# Designing a minibinder against proteasome assembly chaperone 3

The target is proteasome assembly chaperone 3 from Zygosaccharomyces, or possibly one domain of it. Its site consists mostly of beta strands and their flanking loops, and the binder is a 75-residue protein with three helices.

Target sequence: MQTKTVSHTIETPLEAVQVLATLPANDSNKTPISITVSGSAGLACYHYAIPYRDDVVGSLMVDNANDAKRDITRQLATLIAKKYHRPCYVAYACANTEDQLLIIRQCIEFLKLHI

Starting binder, our initial lead: MSKEEIKKLIETYEELISKISEKREEHFEELKKKAQELANKDGGDPEEFIEYIQMGEAYSLAFMKEALEVLKKQQ

Predicted structure:
Amino acid sequence: MQTKTVSHTIETPLEAVQVLATLPANDSNKTPISITVSGSAGLACYHYAIPYRDDVVGSLMVDNANDAKRDITRQLATLIAKKYHRPCYVAYACANTEDQLLIIRQCIEFLKLHI
Amino acid sequence: MSKEEIKKLIETYEELISKISEKREEHFEELKKKAQELANKDGGDPEEFIEYIQMGEAYSLAFMKEALEVLKKQQ
Repeated sequence: MQTKTVSHTIETPLEAVQVLATLPANDSNKTPISITVSGSAGLACYHYAIPYRDDVVGSLMVDNANDAKRDITRQLATLIAKKYHRPCYVAYACANTEDQLLIIRQCIEFLKLHI
Repeated sequence: MSKEEIKKLIETYEELISKISEKREEHFEELKKKAQELANKDGGDPEEFIEYIQMGEAYSLAFMKEALEVLKKQQ
């Protein structure tokens, strides 16, 4: 399978945050979307989500025992899966849990440019 | 990205690949169970998400390994 990997930097009050997305190069609505959010430090949470009708089912595949990071990871994965009706992987390796709405919004806007 | 930012992403992907590889099958089996329970509740067709689960399991490491390869070439 051919993929493309694209990146974006989100400026936040705490630190610049790197976003890396790996996307299928072909036009398939069943191929997963993969996105990673990375800051200066932090252990990753990793969530896989699939859409099912009006719902999303997911699994937290890597946990670092941080409730806020789990919630951000799950929220982002759920939003992407709902928006695109495609499975998605989200890795959140960023210490910034205070600016989650900014980070989520910019991730969604970034994906719009590439999907 | 700076060299330090690339290095941190590489470390993140290496950690994720390791942790996912340890329990990959267990996580996708648990996801199958959750999805089957939802389909049973709604009277739905499990075929709608079986392909998503199979696709997710097939690509879970491949996407990260592709990204890791790109990052390492930028070091």

Structures and effects on binding alike are computed, not measured.

## 1. F63V

Binder Phe63, in helix 3, lies against target Met1, Thr3, Thr22, Pro32, Ser34 and Tyr89. Is predicted binding gained or reduced with F63V?

Prediction: Gained. Valine keeps only Met1 and Thr22, so the gain may come from relieving crowding by the ring. This variant becomes the current lead.

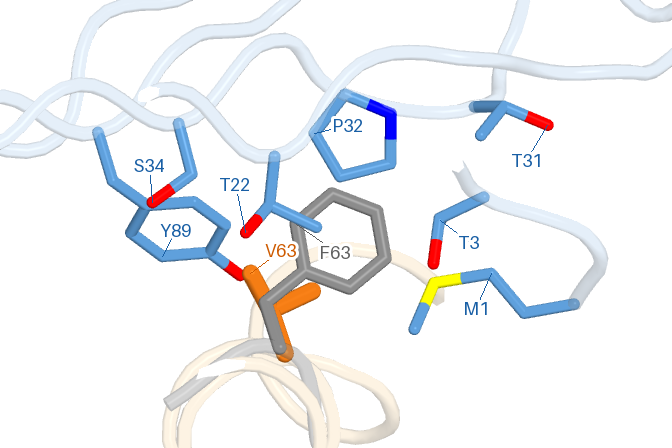
F63V near target Met1, Thr22 and Pro32, with the old side chain gray, the new one orange and target residues blue. In every panel, a dashed line is a polar contact in that particular model; the discussion ignores those that don't recur across predictions.

## 2. E66N

Binder Glu66, in helix 3, hydrogen-bonds to target Thr3. What is the computed verdict on E66N: tighter, looser or the same?

Prediction: The same. The shorter asparagine only grazes Met1 and Thr3, suggesting that the bond contributes little. The current lead stands.

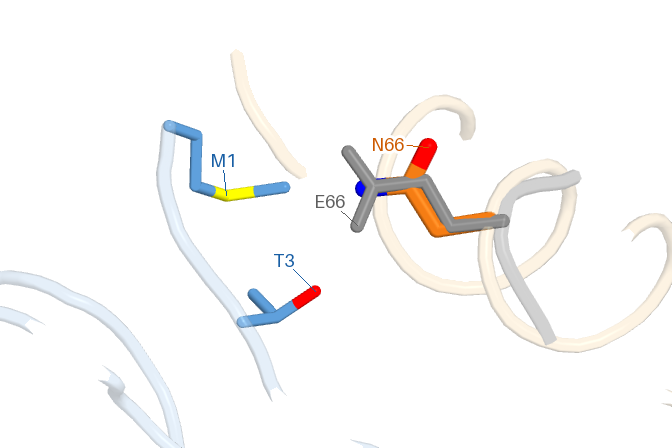
E66N beside target Met1 and Thr3.

## 3. F49Y

Binder Phe49, in helix 3, rests on target Ile50, Tyr52 and Val57. Does F49Y give the target a stronger predicted partner than the current lead?

Prediction: No, a much weaker one, so phenylalanine stays. Tyrosine loses Ile50, and binder His27 and Phe28 leave target Met61. Accommodating the hydroxyl may shift this particular interface.

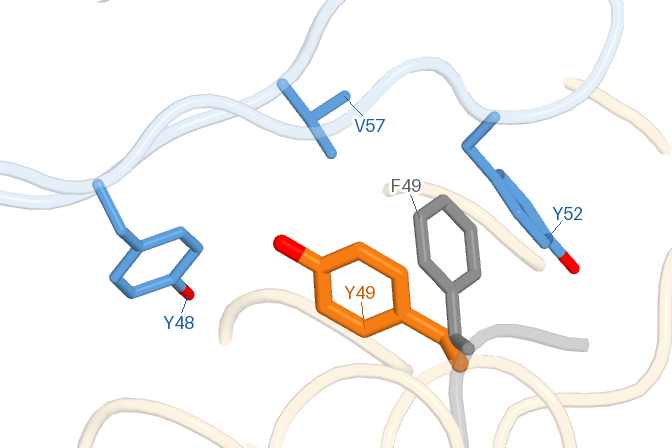
F49Y near target Tyr48, Tyr52 and Val57, with the old binder laid onto the new pose.

## 4. E15I/K34P/Y52H

Binder Glu15 brushes target Leu43, Lys34 touches Val57 and bonds to the Gly58 backbone, and Tyr52 meets Ile50, Pro51 and Pro87, with a backbone bond to Tyr48. Which is predicted to bind more strongly, E15I/K34P/Y52H or the current lead?

Prediction: The current lead, by far. Ile15 has no lasting contact, Pro34 hardly reaches Val57, and His52 keeps only Ile50. Proline may distort helix 2 and histidine offers less nonpolar surface, but their effects cannot be separated.

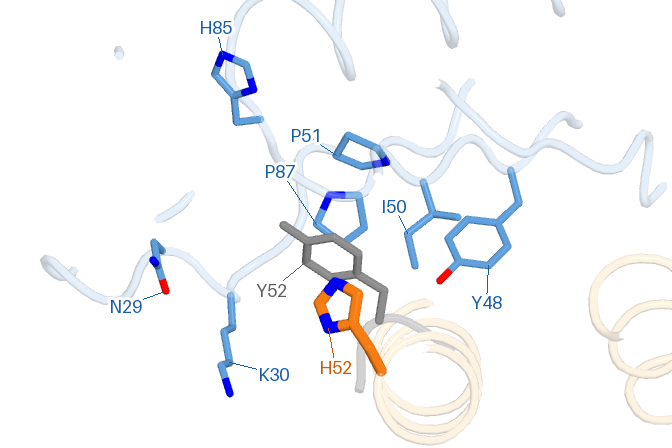
Y52H near target Tyr48, Ile50, Pro51 and Pro87.

## 5. L38K/F49Y/M55V

Binder Leu38 touches target Tyr52, Asp55 and Val57, Phe49 touches Ile50, Tyr52 and Val57, and Met55 touches Lys30. Suppose we introduce L38K/F49Y/M55V: what happens to modelled binding?

Prediction: It weakens, and the variant is dropped. Lys38 forms a salt bridge with Asp55 but leaves target Tyr52, while Tyr49 and Val55 keep the old partners. The bridge may not repay the lost nonpolar contact, though any of the substitutions could be responsible.

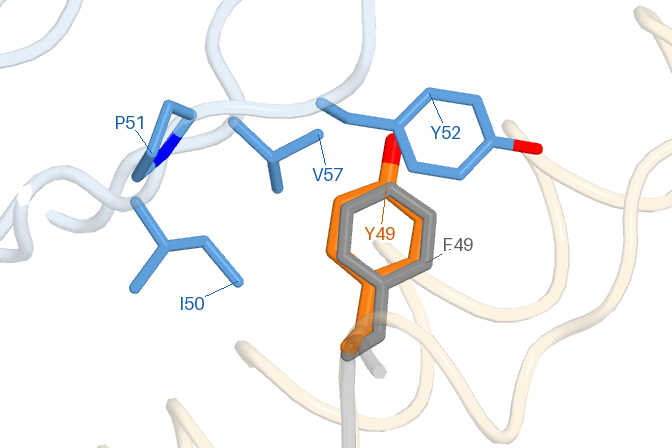
F49Y beside target Ile50, Tyr52 and Val57.

## 6. G56S

Binder Gly56, in helix 3, hydrogen-bonds through its backbone to target Tyr89. Does G56S improve predicted binding?

Prediction: No, it binds worse, so glycine stays. Serine adds contacts with Tyr48, Ile50 and Pro87, but binder Tyr52 and Ser60 lose backbone bonds to the target. Even a small side chain may hinder the helix's close approach.

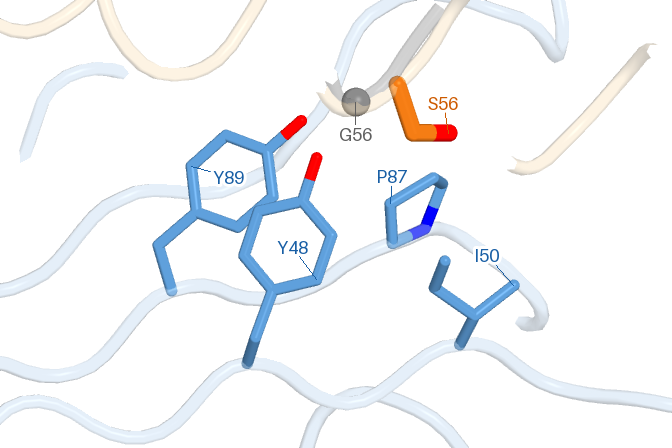
G56S among target Tyr48, Ile50, Pro87 and Tyr89.

## 7. M1I/F28Y/E30A

The binder's terminal Met1 touches target Gln18; in helix 2, Phe28 lies against Tyr48 and Met61, and Glu30 skims Ser59. Is computed binding gained or reduced with M1I/F28Y/E30A?

Prediction: Greatly reduced, and the current lead stands. Ile1 moves to Ser7, while neither Tyr28 nor Ala30 holds a contact. Disengagement along helix 2 could contribute, but no single substitution can be blamed.

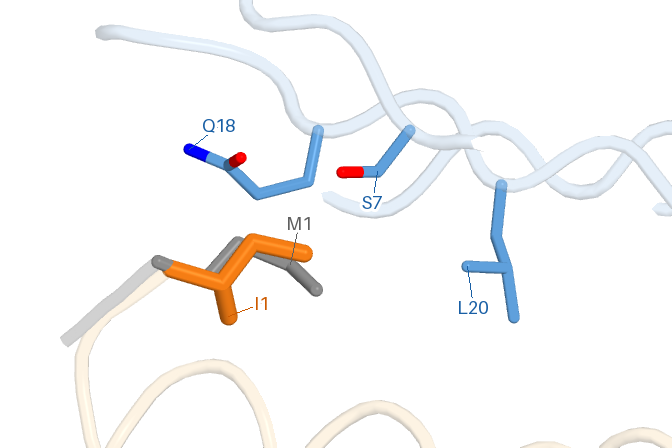
M1I near target Ser7, Gln18 and Leu20.

## 8. L31M/D42K/A62I

In helix 2, binder Leu31 touches target Tyr48, Val57 and Gly58, and Asp42 makes a backbone bond to Arg53 while sitting near the similarly charged Asp55. In helix 3, Ala62 grazes target Met1. Is L31M/D42K/A62I predicted to be tighter, looser or the same?

Prediction: Tighter. Met31 adds Ile50 and Ser59, Lys42 forms a salt bridge with Asp55, and Ile62 settles against Met1. Turning repulsion into attraction and filling out the packing are both plausible causes. The variant becomes the current lead, with all its substitutions carried forward.

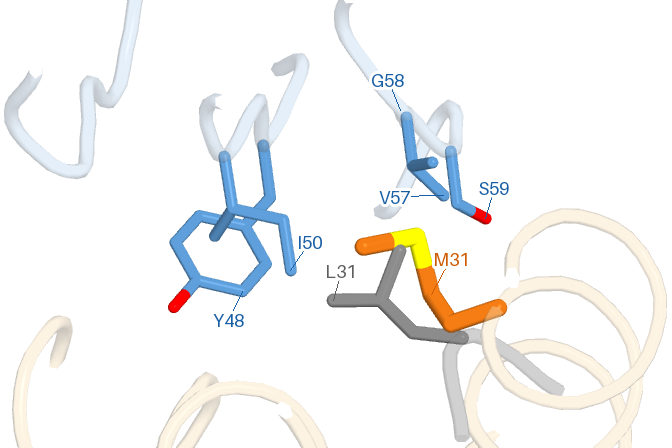
L31M beside target Tyr48, Ile50, Val57, Gly58 and Ser59.

## 9. L16Q/H27T/Y52I

Binder Leu16 nestles among target Ala44, Tyr46 and Val62; His27 touches Met61 and bonds to Ser59 and the Leu60 backbone; Tyr52 meets Lys30, Ile50 and Pro87, with a backbone bond to Tyr48. Does L16Q/H27T/Y52I make a stronger predicted partner?

Prediction: No, a far weaker one, which is set aside. Gln16 keeps Tyr46 but shifts toward Tyr89 and Ala91, and Thr27 and Ile52 make only glancing contacts. A polar amide in a nonpolar patch and the removal of both rings may each cost something.

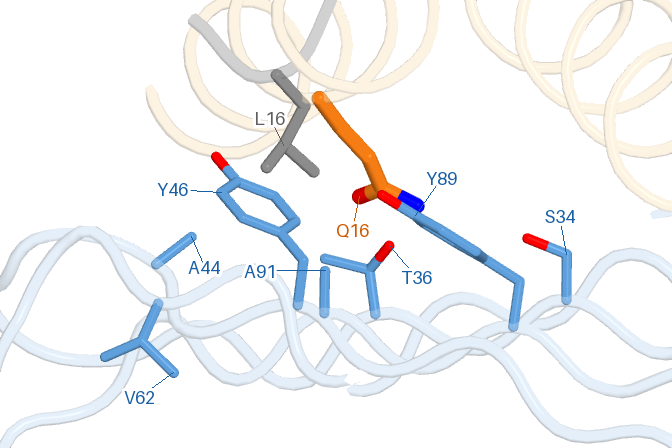
L16Q near target Ala44, Tyr46, Val62, Tyr89 and Ala91.

## 10. G56S

In the current lead, binder Gly56 still makes its backbone bond to target Tyr89. How does G56S rank against it in modelled binding?

Prediction: The current lead is stronger and is kept. Serine retains the bond and reaches Ile50 and Pro87, but binder Leu9 and Thr12 lose contacts in helix 1. Again, added bulk seems to change how the binder sits.

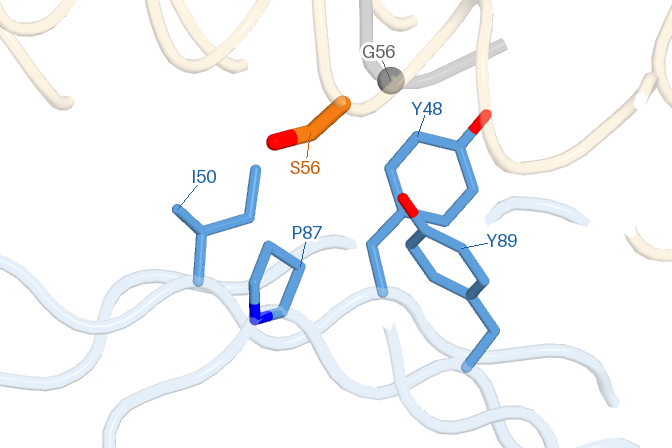
G56S near target Ile50, Pro87 and Tyr89.

## 11. E15L/L16M/K19T

Along helix 1, binder Glu15 touches target Leu43, Leu16 touches Ala44, Tyr46 and Val62, and Lys19 touches Val62. What would E15L/L16M/K19T do to computed binding?

Prediction: It would weaken sharply, so the current lead stays. Leu15 finds no stable partner, Met16 trades Ala44 and Val62 for Ala91, and Thr19 keeps Val62. Leucine's branched shape may suit position 16 better, though that substitution is not isolated.

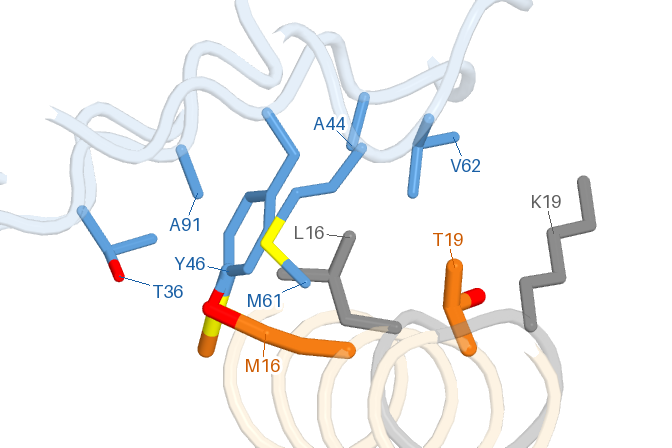
L16M and K19T near target Ala44, Tyr46, Val62 and Ala91.

## 12. L9Y

Binder Leu9, in helix 1, sits against target Leu20, Thr36 and Ser38. Does L9Y raise predicted binding?

Prediction: No, it falls steeply, and leucine stays. Tyrosine keeps those partners and adds hydrogen bonds to the backbone of Gln18, Val19 and Leu20. Elsewhere, binder Tyr52 loses its bond to target Tyr48, and Ser60 its packing against Tyr46, so the ring may displace the binder.

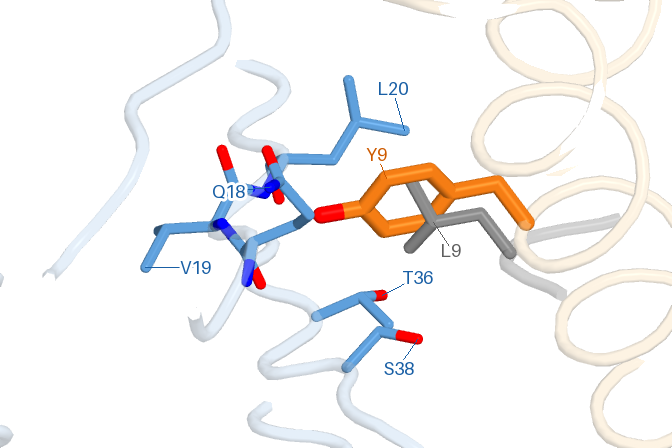
L9Y beside target Gln18, Val19, Leu20, Thr36 and Ser38.

## 13. F49Y

Binder Phe49 now touches target Ile50 and Tyr52. Is modelled binding gained or reduced with F49Y in this setting?

Prediction: Neither; it is about unchanged, and the current lead stands. Tyrosine leaves Ile50, keeps Tyr52, reaches Pro51 and Arg53, and bonds to the Arg53 backbone. That bond, absent in variants 3 and 5, may offset the hydroxyl's cost.

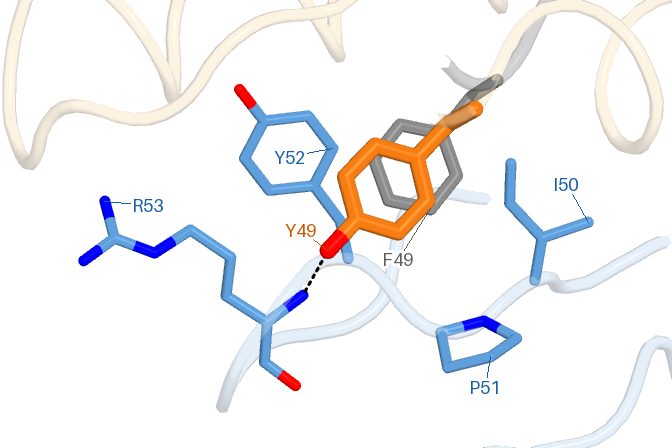
F49Y near target Ile50, Pro51, Tyr52 and Arg53.

## 14. M31L/E48D/M64L

Binder Met31 touches target Tyr48, Ile50, Val57, Gly58 and Ser59; in helix 3, Glu48 brushes Arg53 and Met64 touches Tyr46. What is the predicted verdict on M31L/E48D/M64L: tighter, looser or the same?

Prediction: Looser, so it is dropped. Both leucines keep the methionines' partners, and Asp48 gains a salt bridge to Lys30. These contacts do not explain the decline, although binder Leu9 does lose Leu20 and Thr36.

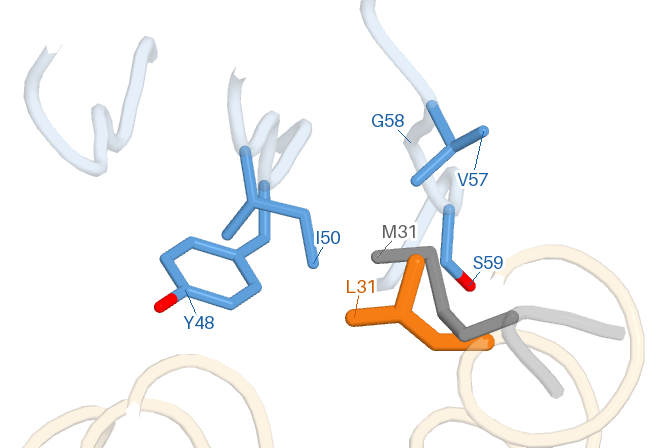
M31L beside target Tyr48, Ile50, Val57, Gly58 and Ser59.

## 15. G43I/G44L/Y59V

Binder Gly43 and Gly44, in a loop, skim target Tyr52 and Arg53, while Tyr59 in helix 3 grazes Met1 and Tyr89. Does G43I/G44L/Y59V give a stronger computed partner?

Prediction: No, a much weaker one, and the current lead stays. Ile43 makes a backbone bond to Arg53, Leu44 meets Tyr52, and Val59 meets Met1 and Pro32. Despite these gains, the loop may need glycine's flexibility; the Val59 substitution could also contribute.

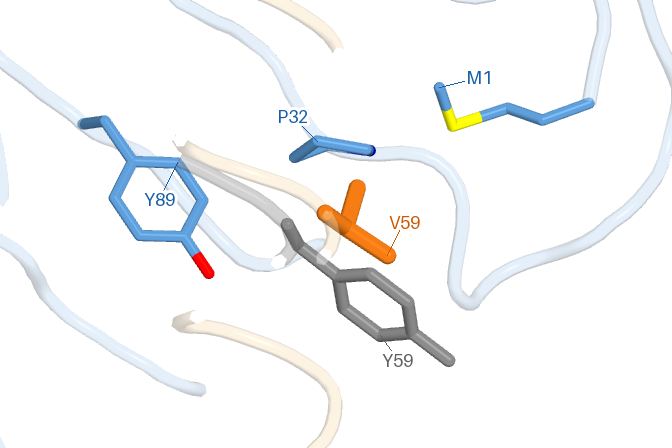
Y59V near target Met1, Pro32 and Tyr89.

## 16. V63F

Binder Val63 now touches target Met1 and Ser34. Which ranks higher in predicted binding, V63F or the current lead?

Prediction: The current lead, by a wide margin. Phenylalanine adds Thr3, Thr22, Leu23, Pro24 and Pro32, while binder Leu9 loses Leu20 and Thr36. Together with variant 1, this suggests that the ring is too bulky here.

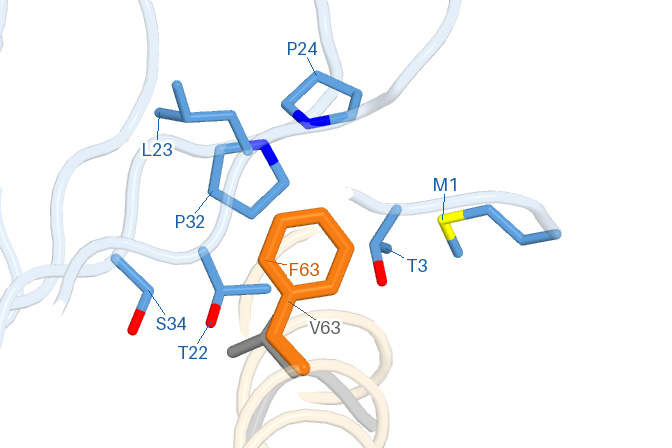
V63F among target Met1, Thr3, Thr22, Pro24, Pro32 and Ser34.

## 17. V70G

Binder Val70, in helix 3, rests on target Thr5. Suppose we introduce V70G: how does modelled binding respond?

Prediction: It weakens greatly, so valine stays. Glycine makes no lasting target contact, and its flexibility probably destabilizes the helix as well.

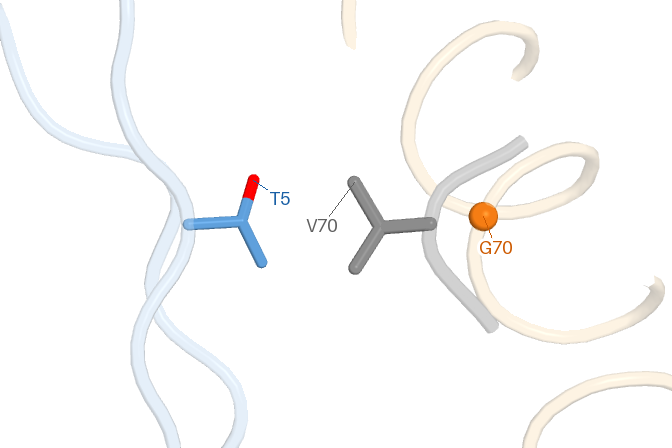
V70G beside target Thr5.

## What this target wants

The best design is variant 8, which carries L31M/D42K/A62I/F63V and is predicted to bind far better than the start, with a confidently modelled interface.

Final binder: MSKEEIKKLIETYEELISKISEKREEHFEEMKKKAQELANKKGGDPEEFIEYIQMGEAYSLIVMKEALEVLKKQQ

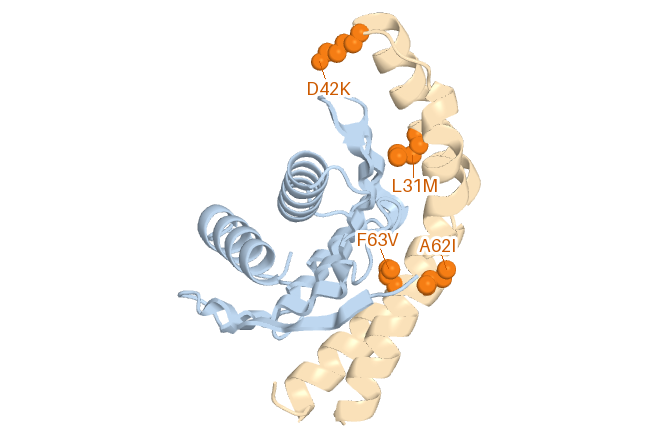
The whole final complex, with the target pale blue, the binder pale orange and side chains that differ from the start as orange spheres.

The predictions favor closely fitting nonpolar side chains along the target's strands. Single substitutions give the clearest evidence: leucine at binder position 9 against target Leu20 and Thr36, glycine at 56 beside Tyr89, valine at 63 near Met1, and valine at 70 on Thr5. Phenylalanine is the safer choice at 49, by target Ile50 and Tyr52, where tyrosine at best breaks even.

Grouped substitutions more tentatively favor binder Leu16 against target Tyr46 and Val62, His27 bonding to Ser59, Lys34 by Val57, and Tyr52 against Ile50 and Pro87. Binder Met31 by target Tyr48, Lys42 opposite Asp55, and Ile62 on Met1 improve predicted binding as a set.

The predictions argue against aromatic rings at 9 and 63, serine at 56 and glycine at 70, and less certainly against proline in helix 2 or bulky replacements for the loop glycines. On this surface, extra contacts at one position often come with losses elsewhere, so fit appears to matter more than size.